Designing a nanobody against a YcgL domain protein

The surface our nanobody covers is made of short helices, a strand and adjoining loops, with exposed hydrophobic side chains set among charged ones. It belongs to the YcgL domain-containing protein KDI52_06565 from a Xanthomonadales bacterium.

Here is the target: MICQVYRSDTKEGLYLYLSDNEQIEDLQPELLKLIGKYTHVMELDLNSRSQLAQADIEKVKQSLSENGYYLQFPPDPVKNVLKYT

And here is the starting nanobody: QVKLEESGGGLVQAGGSLRLSCAASERLRILSWIAWFRQAPGAEREFVAVIFNAEVWDYYADSVKGRFTISRDNAKVTVYLQMNNLKREDTAVYFCAVIELRFTGDSETGDTYWGQGTQVTVSS

Computed backbone of the complex, before any changes:
Amino acid sequence: MICQVYRSDTKEGLYLYLSDNEQIEDLQPELLKLIGKYTHVMELDLNSRSQLAQADIEKVKQSLSENGYYLQFPPDPVKNVLKYT
Amino acid sequence: QVKLEESGGGLVQAGGSLRLSCAASERLRILSWIAWFRQAPGAEREFVAVIFNAEVWDYYADSVKGRFTISRDNAKVTVYLQMNNLKREDTAVYFCAVIELRFTGDSETGDTYWGQGTQVTVSS
């Protein structure tokens, strides 16, 4: 399973895993707004790895199969997602 | 406004399990996160778990990792917290929260909606 990894330049620590047959421009508009500016980081073969440094590889595989993408939020959600609580 | 109702709390023996439910009054927006928090008497409210509404990304506090699982139904109006291998230190009022993000141009705003809480008591 080949995927393309992008880093958000706007949201520190936010990463997008995209199925190799999907285009980033086809993401839902609100998701594109969340990601903001982005940089391609690498290509991954998820079948050649047992672990990822910042993501649960099984959840990444599941989401790529079901949705064509996976958003990995920063490891400490309190400073990012939960700051509005 | 989204209204949240927690249920499923109660008295359970240590080592037991409970499943909490958080029912939303309406379908959540794509940029929403659903979280569980808890508050023991005399303590500050603490984070337990969160799930991203549009995906399968979730995250857990270290104290519950491997024991608790957050999930949601197919209609995405109910979020569950499955609590296994419960311990005395898990005794608290559990709150469901929904965090919604919106963009107006480049400006990001967030709103949080809270439920009323459900009591979980773990006896020895």

Every structure and outcome we discuss is a computed prediction, untested by experiment. Numbering runs sequentially along each chain, without an antibody scheme. All mutations are in the binder, and each mutant is compared with the working design, the best so far.

We begin in CDR3 with L101I+E108L. Both original residues lean on target Tyr84, and Glu108 also hydrogen-bonds to it and forms a salt bridge with target Lys11. The predicted loss is large. No reliable binding mode emerges, perhaps because leucine cannot replace glutamate's polar bonds, though either mutation could be responsible.

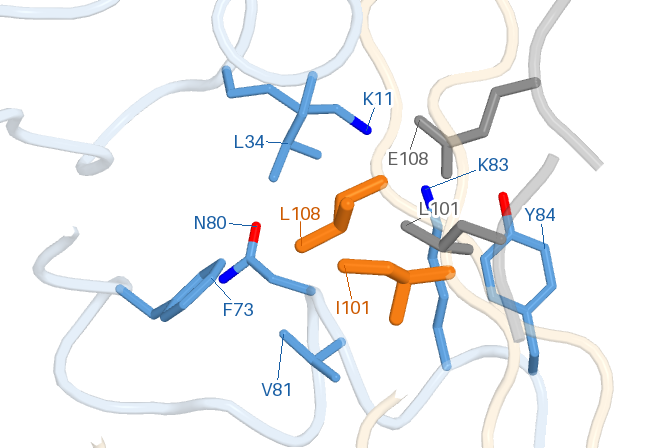
L101I+E108L is laid onto the earlier pose, old side chains gray and new ones orange, with target residues including Lys11 and Tyr84 in blue. Dashes in these pictures mark polar contacts in a single prediction; the description keeps to bonds found in a majority of the models.

In CDR2 we have D58Q+Y59R. Asp58 pairs with target Lys59, while Tyr59 rests on target Pro75 and Pro77 and hydrogen-bonds to the Pro75 backbone. Predicted affinity falls sharply. The binder has no convincing placement; removing an acid and adding a base near a lysine may be to blame.

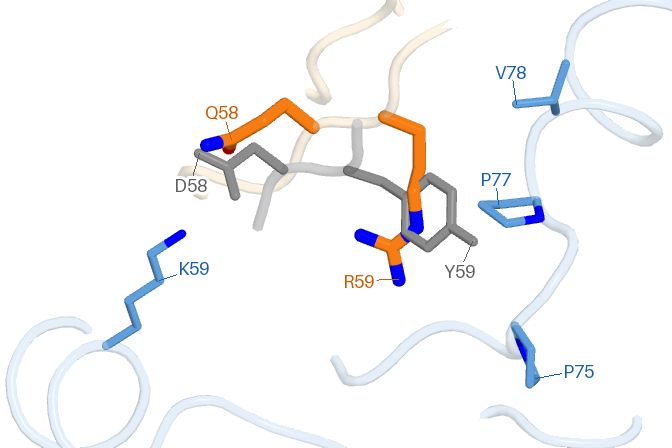
D58Q+Y59R is shown with target Lys59, Pro75 and Pro77.

Y59W+G110E changes the same tyrosine along with Gly110, which grazes target Tyr84. Predicted affinity is essentially unchanged, and we keep the starting design. Trp59 covers both prolines without the hydrogen bond, suggesting that bond is dispensable. Glu110 only brushes the target, and binder Ile99 and Leu101 lose their packing.

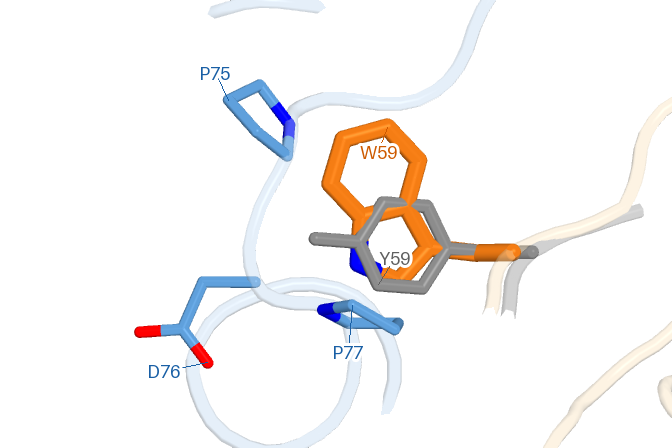
Y59W appears beside target Pro75, Asp76 and Pro77.

Now consider D58Y+T112F. Asp58 makes the Lys59 salt bridge, and Thr112 in CDR3 hydrogen-bonds to the backbone of target Tyr84. The calculation strongly disfavors this pair. It finds no dependable arrangement, plausibly because bulky rings replace small polar partners.

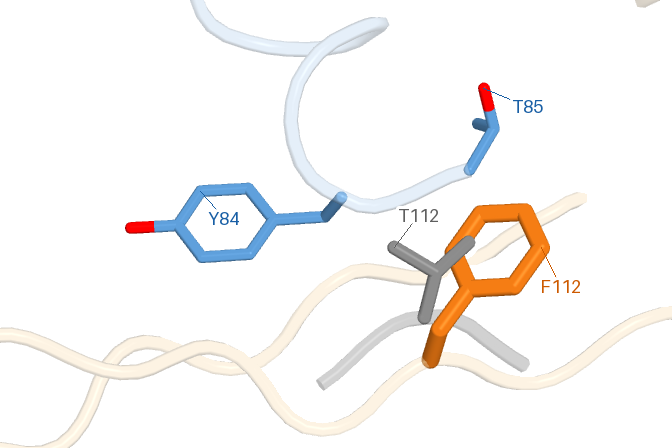
T112F is drawn with target Tyr84 and Thr85.

D106N+T109N alters CDR3 residues that lightly touch target Lys33 and Tyr84, respectively. It is predicted to weaken binding. Asn106 has no lasting contact, Asn109 stays marginal, and binder Ile30 and Trp57 lose packing elsewhere. The local contacts offer little explanation.

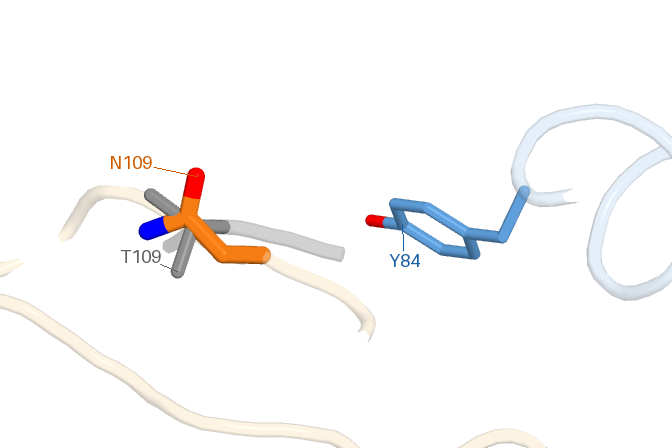
T109N is seen with target Tyr84.

Next is I30A+L101Y. Ile30 in CDR1 lies against target Gln28, Glu30 and Leu31, and Leu101 against target Tyr84. We get a large predicted loss. The complex has no well-defined geometry; alanine may leave a gap, tyrosine may crowd its neighbors, or both.

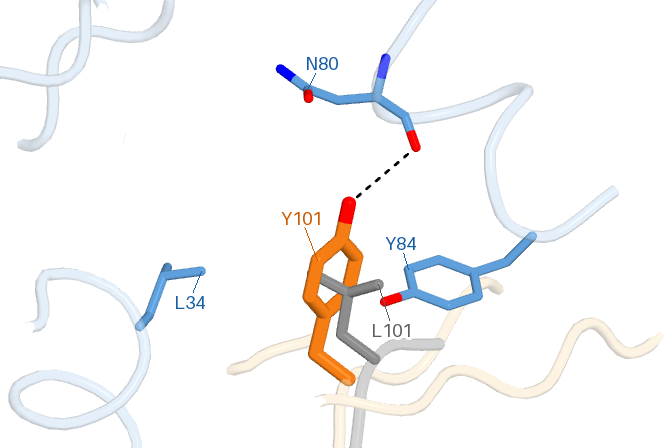
L101Y is shown with target Leu34, Asn80 and Tyr84.

I30L+L101V revisits those two residues and their contacts. Predicted affinity rises, and this becomes the working design. Leu30 meets target Gln28 and Leu31, and Val101 still reaches Tyr84. These aliphatic shapes may fit more comfortably, though no new contact explains the gain.

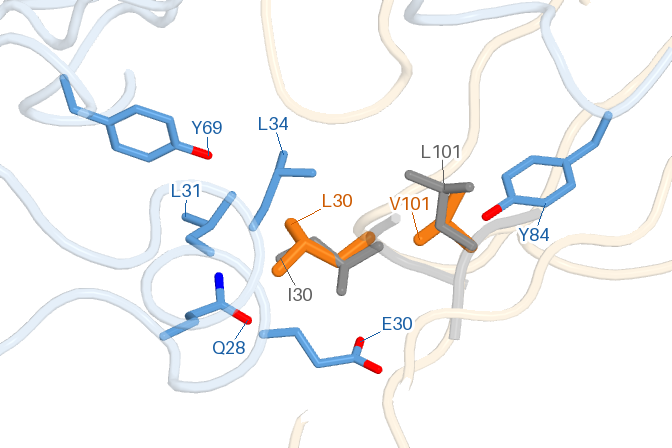
I30L+L101V appears with target Gln28, Leu31 and Tyr84.

With R29D+F103R, we change Arg29 in CDR1, salt-bridged to target Glu30, and Phe103 in CDR3, which covers target Lys33 and Leu34. This is predicted to destabilize the complex severely. No trustworthy pose remains, probably because each new charge would face a like charge on the target.

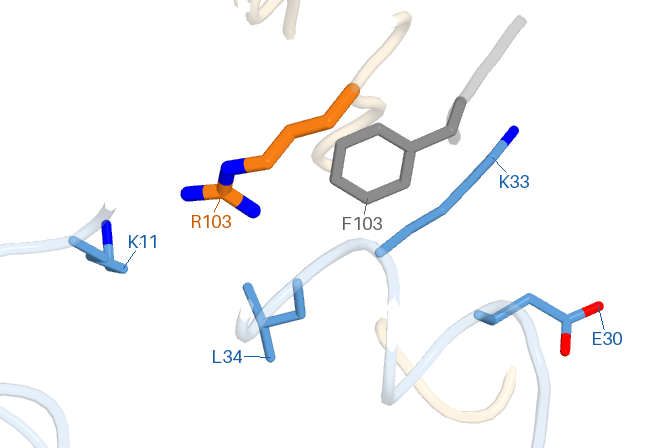
F103R is drawn with target Glu30, Lys33 and Leu34.

I99T+R102N lies within CDR3. Ile99 contacts target Leu82, Tyr84 and Thr85, while Arg102 skims target Glu30. Predicted affinity drops steeply. The binder's position becomes uncertain; threonine may be too small and polar here, although the lost charge could also matter.

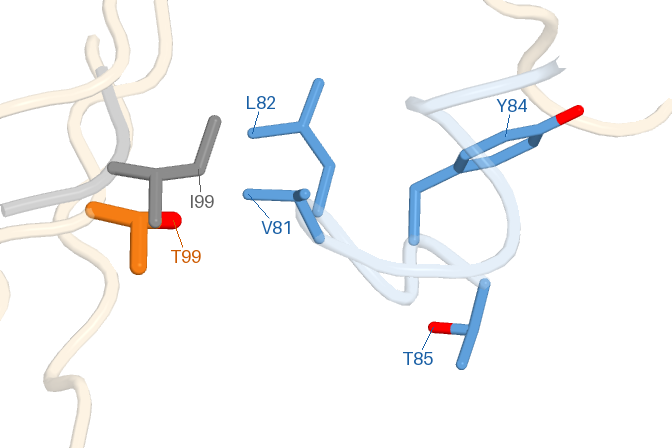
I99T is shown among target Val81, Leu82, Tyr84 and Thr85.

Take E55M+S107T. Glu55 in CDR2 lies along the target strand from Tyr69 to Leu71, hydrogen-bonding to the Leu71 backbone; Ser107 has no regular partner. The result is a predicted gain, and both mutations carry forward. Met55 keeps the strand packing and adds target Phe73, while Thr107 remains free. Binder Ala54 gains a backbone hydrogen bond to target Tyr69, though some packing elsewhere goes. Methionine likely suits this hydrophobic patch better than a charge does, but it is never tested alone.

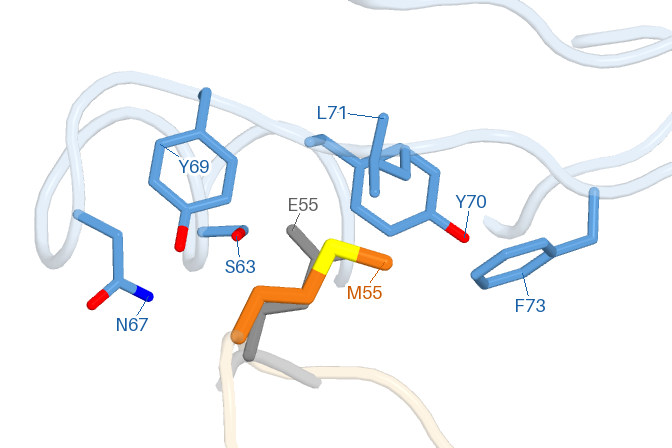
E55M appears with target Tyr69, Tyr70, Leu71 and Phe73.

In V56Q+G105Y, the original Val56 touches target Gln62, and the Gly105 backbone hydrogen-bonds to target Lys33. Binding is predicted to weaken greatly. Gln56 only grazes target Tyr70, Tyr105 finds no stable partner, and binder Val101 leaves target Tyr84. The larger side chains may displace both loops.

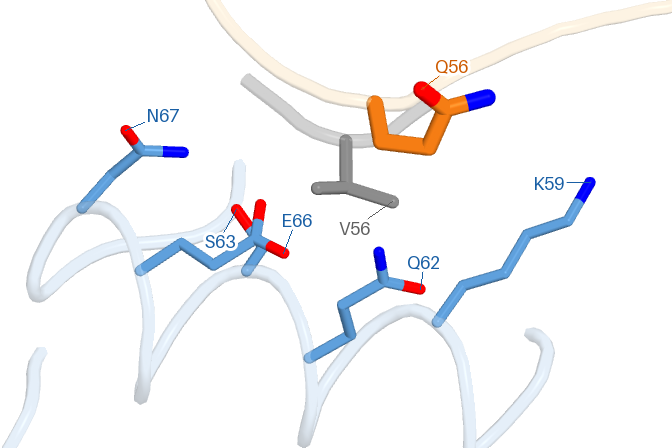
V56Q is seen with target Lys59, Gln62 and Ser63.

A54V+Y59R changes Ala54, with its backbone bond to target Tyr69, and Tyr59, now on target Pro77 and Val78. The calculation disfavors it. Val54 bonds to target Asn67 instead, and Arg59 hardly reaches target Gln54, suggesting a less suitable seating of CDR2.

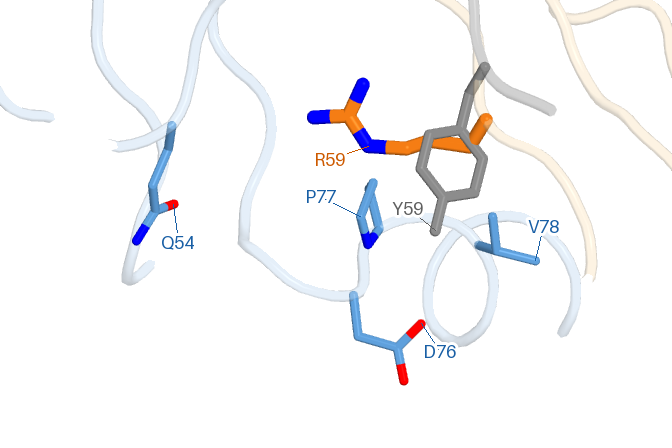
Y59R is drawn with target Gln54, Asp76, Pro77 and Val78.

L31H+A54V combines that alanine mutation with one at CDR1's Leu31, which rests on target Glu30 and Leu34. Here the predicted loss is large. His31 keeps those neighbors, but Val54 loses the backbone bond, and binder Asp106 loses a salt bridge to target Lys33. Histidine may be too polar, and branched valine may strain its loop.

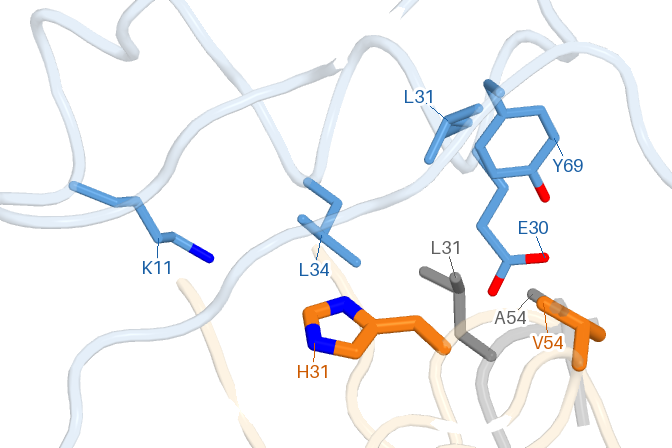
L31H+A54V is shown with target Glu30, Leu34 and Tyr69.

Y59E+D106Y replaces the tyrosine on target Pro77 and Val78 and the aspartate paired with target Lys33. It is predicted to strengthen binding, so it becomes our working design. Glu59 touches Val78, Tyr106 has no persistent contact, and binder Gly105 loses its hydrogen bond. Binder Val56 gains a backbone bond to target Ser63, which may help, but the contacts leave the gain largely unexplained.

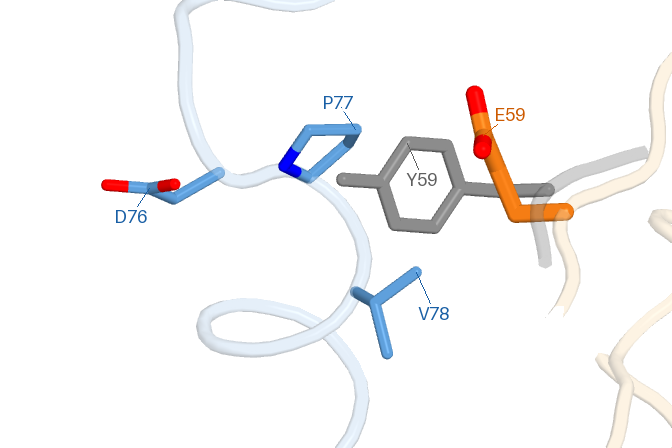
Y59E appears beside target Asp76, Pro77 and Val78.

Back in CDR1, R29N+L31N changes the arginine paired with target Glu30 and the leucine against target Glu30 and Leu34. Predicted affinity falls a long way. Both asparagines merely brush Glu30, and binder Asp58 loses its salt bridge too. Short, neutral amides probably supply neither the charge nor the hydrophobic surface this helix prefers.

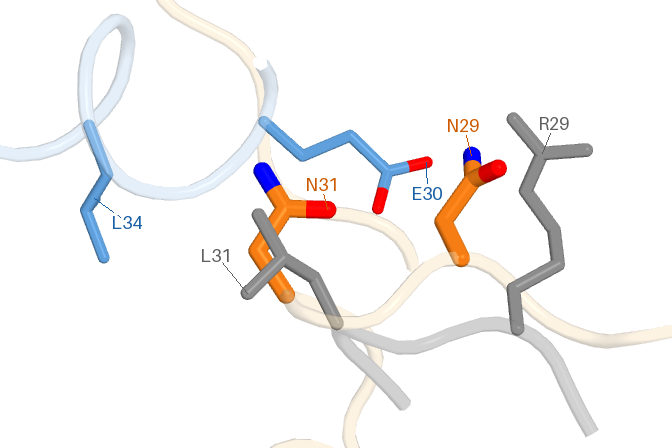
R29N+L31N is drawn with target Glu30 and Leu34.

Then comes M55L+I99L. Met55 sits on target Tyr70, Leu71 and Phe73, and Ile99 on target Val81, Tyr84 and Thr85. The pair is heavily disfavored by the calculation. Leu55 reaches only target Tyr69 and Tyr70, Leu99 loses Thr85, and binder Ala54's backbone bond disappears. Shape seems to matter even when hydrophobicity is preserved.

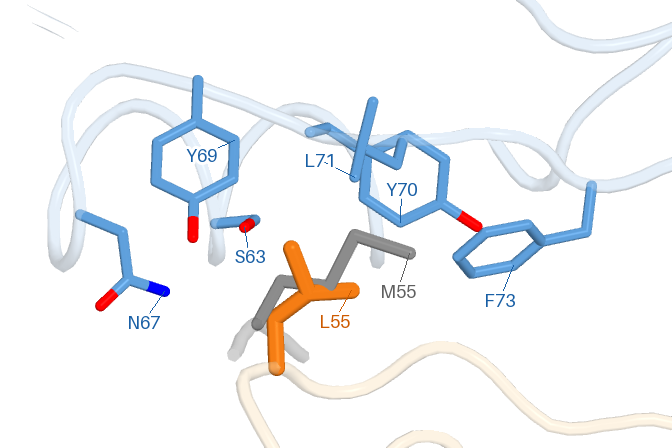
M55L is seen with target Tyr69, Tyr70, Leu71 and Phe73.

L30I+G110S changes Leu30, now touching target Gln28, and Gly110, at the edge of target Tyr84. This is predicted to destabilize the complex. Ile30 adds target Leu31 and Ser110 settles against Tyr84, but binder Glu108 and Thr112 lose packing. Serine may be crowding its neighbors, though we cannot separate the two mutations.

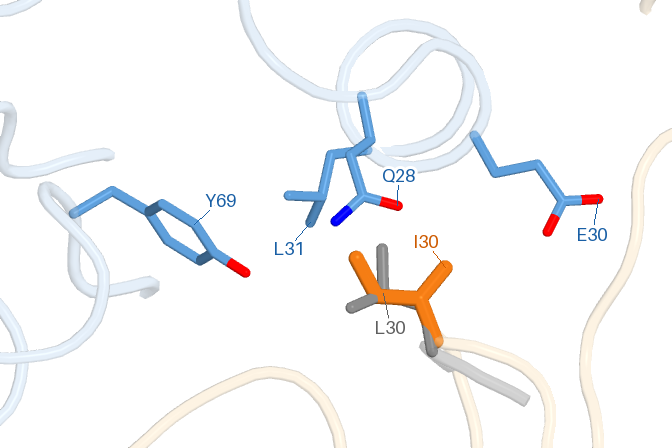
L30I is shown with target Gln28, Glu30 and Leu31.

The best design overall therefore carries I30L+E55M+Y59E+L101V+D106Y+S107T, a large predicted gain over the start. Its sequence is: QVKLEESGGGLVQAGGSLRLSCAASERLRLLSWIAWFRQAPGAEREFVAVIFNAMVWDEYADSVKGRFTISRDNAKVTVYLQMNNLKREDTAVYFCAVIEVRFTGYTETGDTYWGQGTQVTVSS

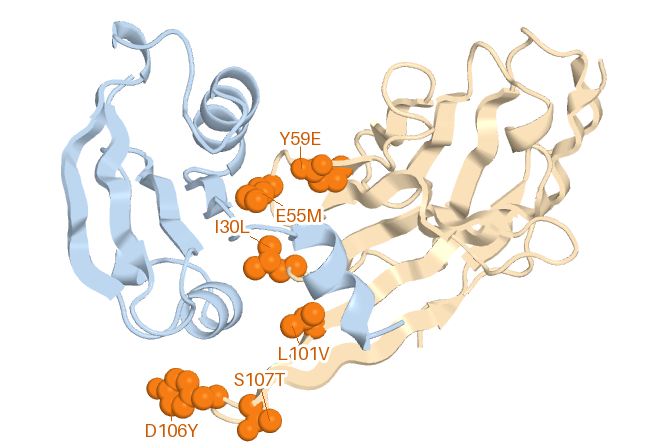
The whole final complex has the target in pale blue and the binder in pale orange, with side chains that differ from the start as orange spheres.

So what does this target want? Since every mutant is a pair, our lessons about single positions are inferences. The predictions favor a closely fitted hydrophobic interface: flexible Met55 on the target strand and Phe73, branched Ile99 and compact Val101 beside target Tyr84, and Leu30, Leu31 and Phe103 along the target's Gln28 to Leu34 stretch. Binder aromatics Trp33, Phe52 and Trp57 surround target Phe73, while framework Phe37, Phe47 and Trp114 cover the target's C-terminal end, though none of these six is varied.

Around that packing, the predictions favor complementary charges, with binder Arg29 facing target Glu30, binder Asp58 facing target Lys59, and binder Glu108 facing target Lys11 and Lys83. They also favor keeping the binder's small Ala54, Val56 and Thr112 for hydrogen bonds involving the backbone, and glutamate over arginine at its position 59. They argue against removing those charge pairs, putting polar groups on the hydrophobic patches, placing bulky rings at binder positions 105 or 112, and assuming that one aliphatic side chain can stand in for another.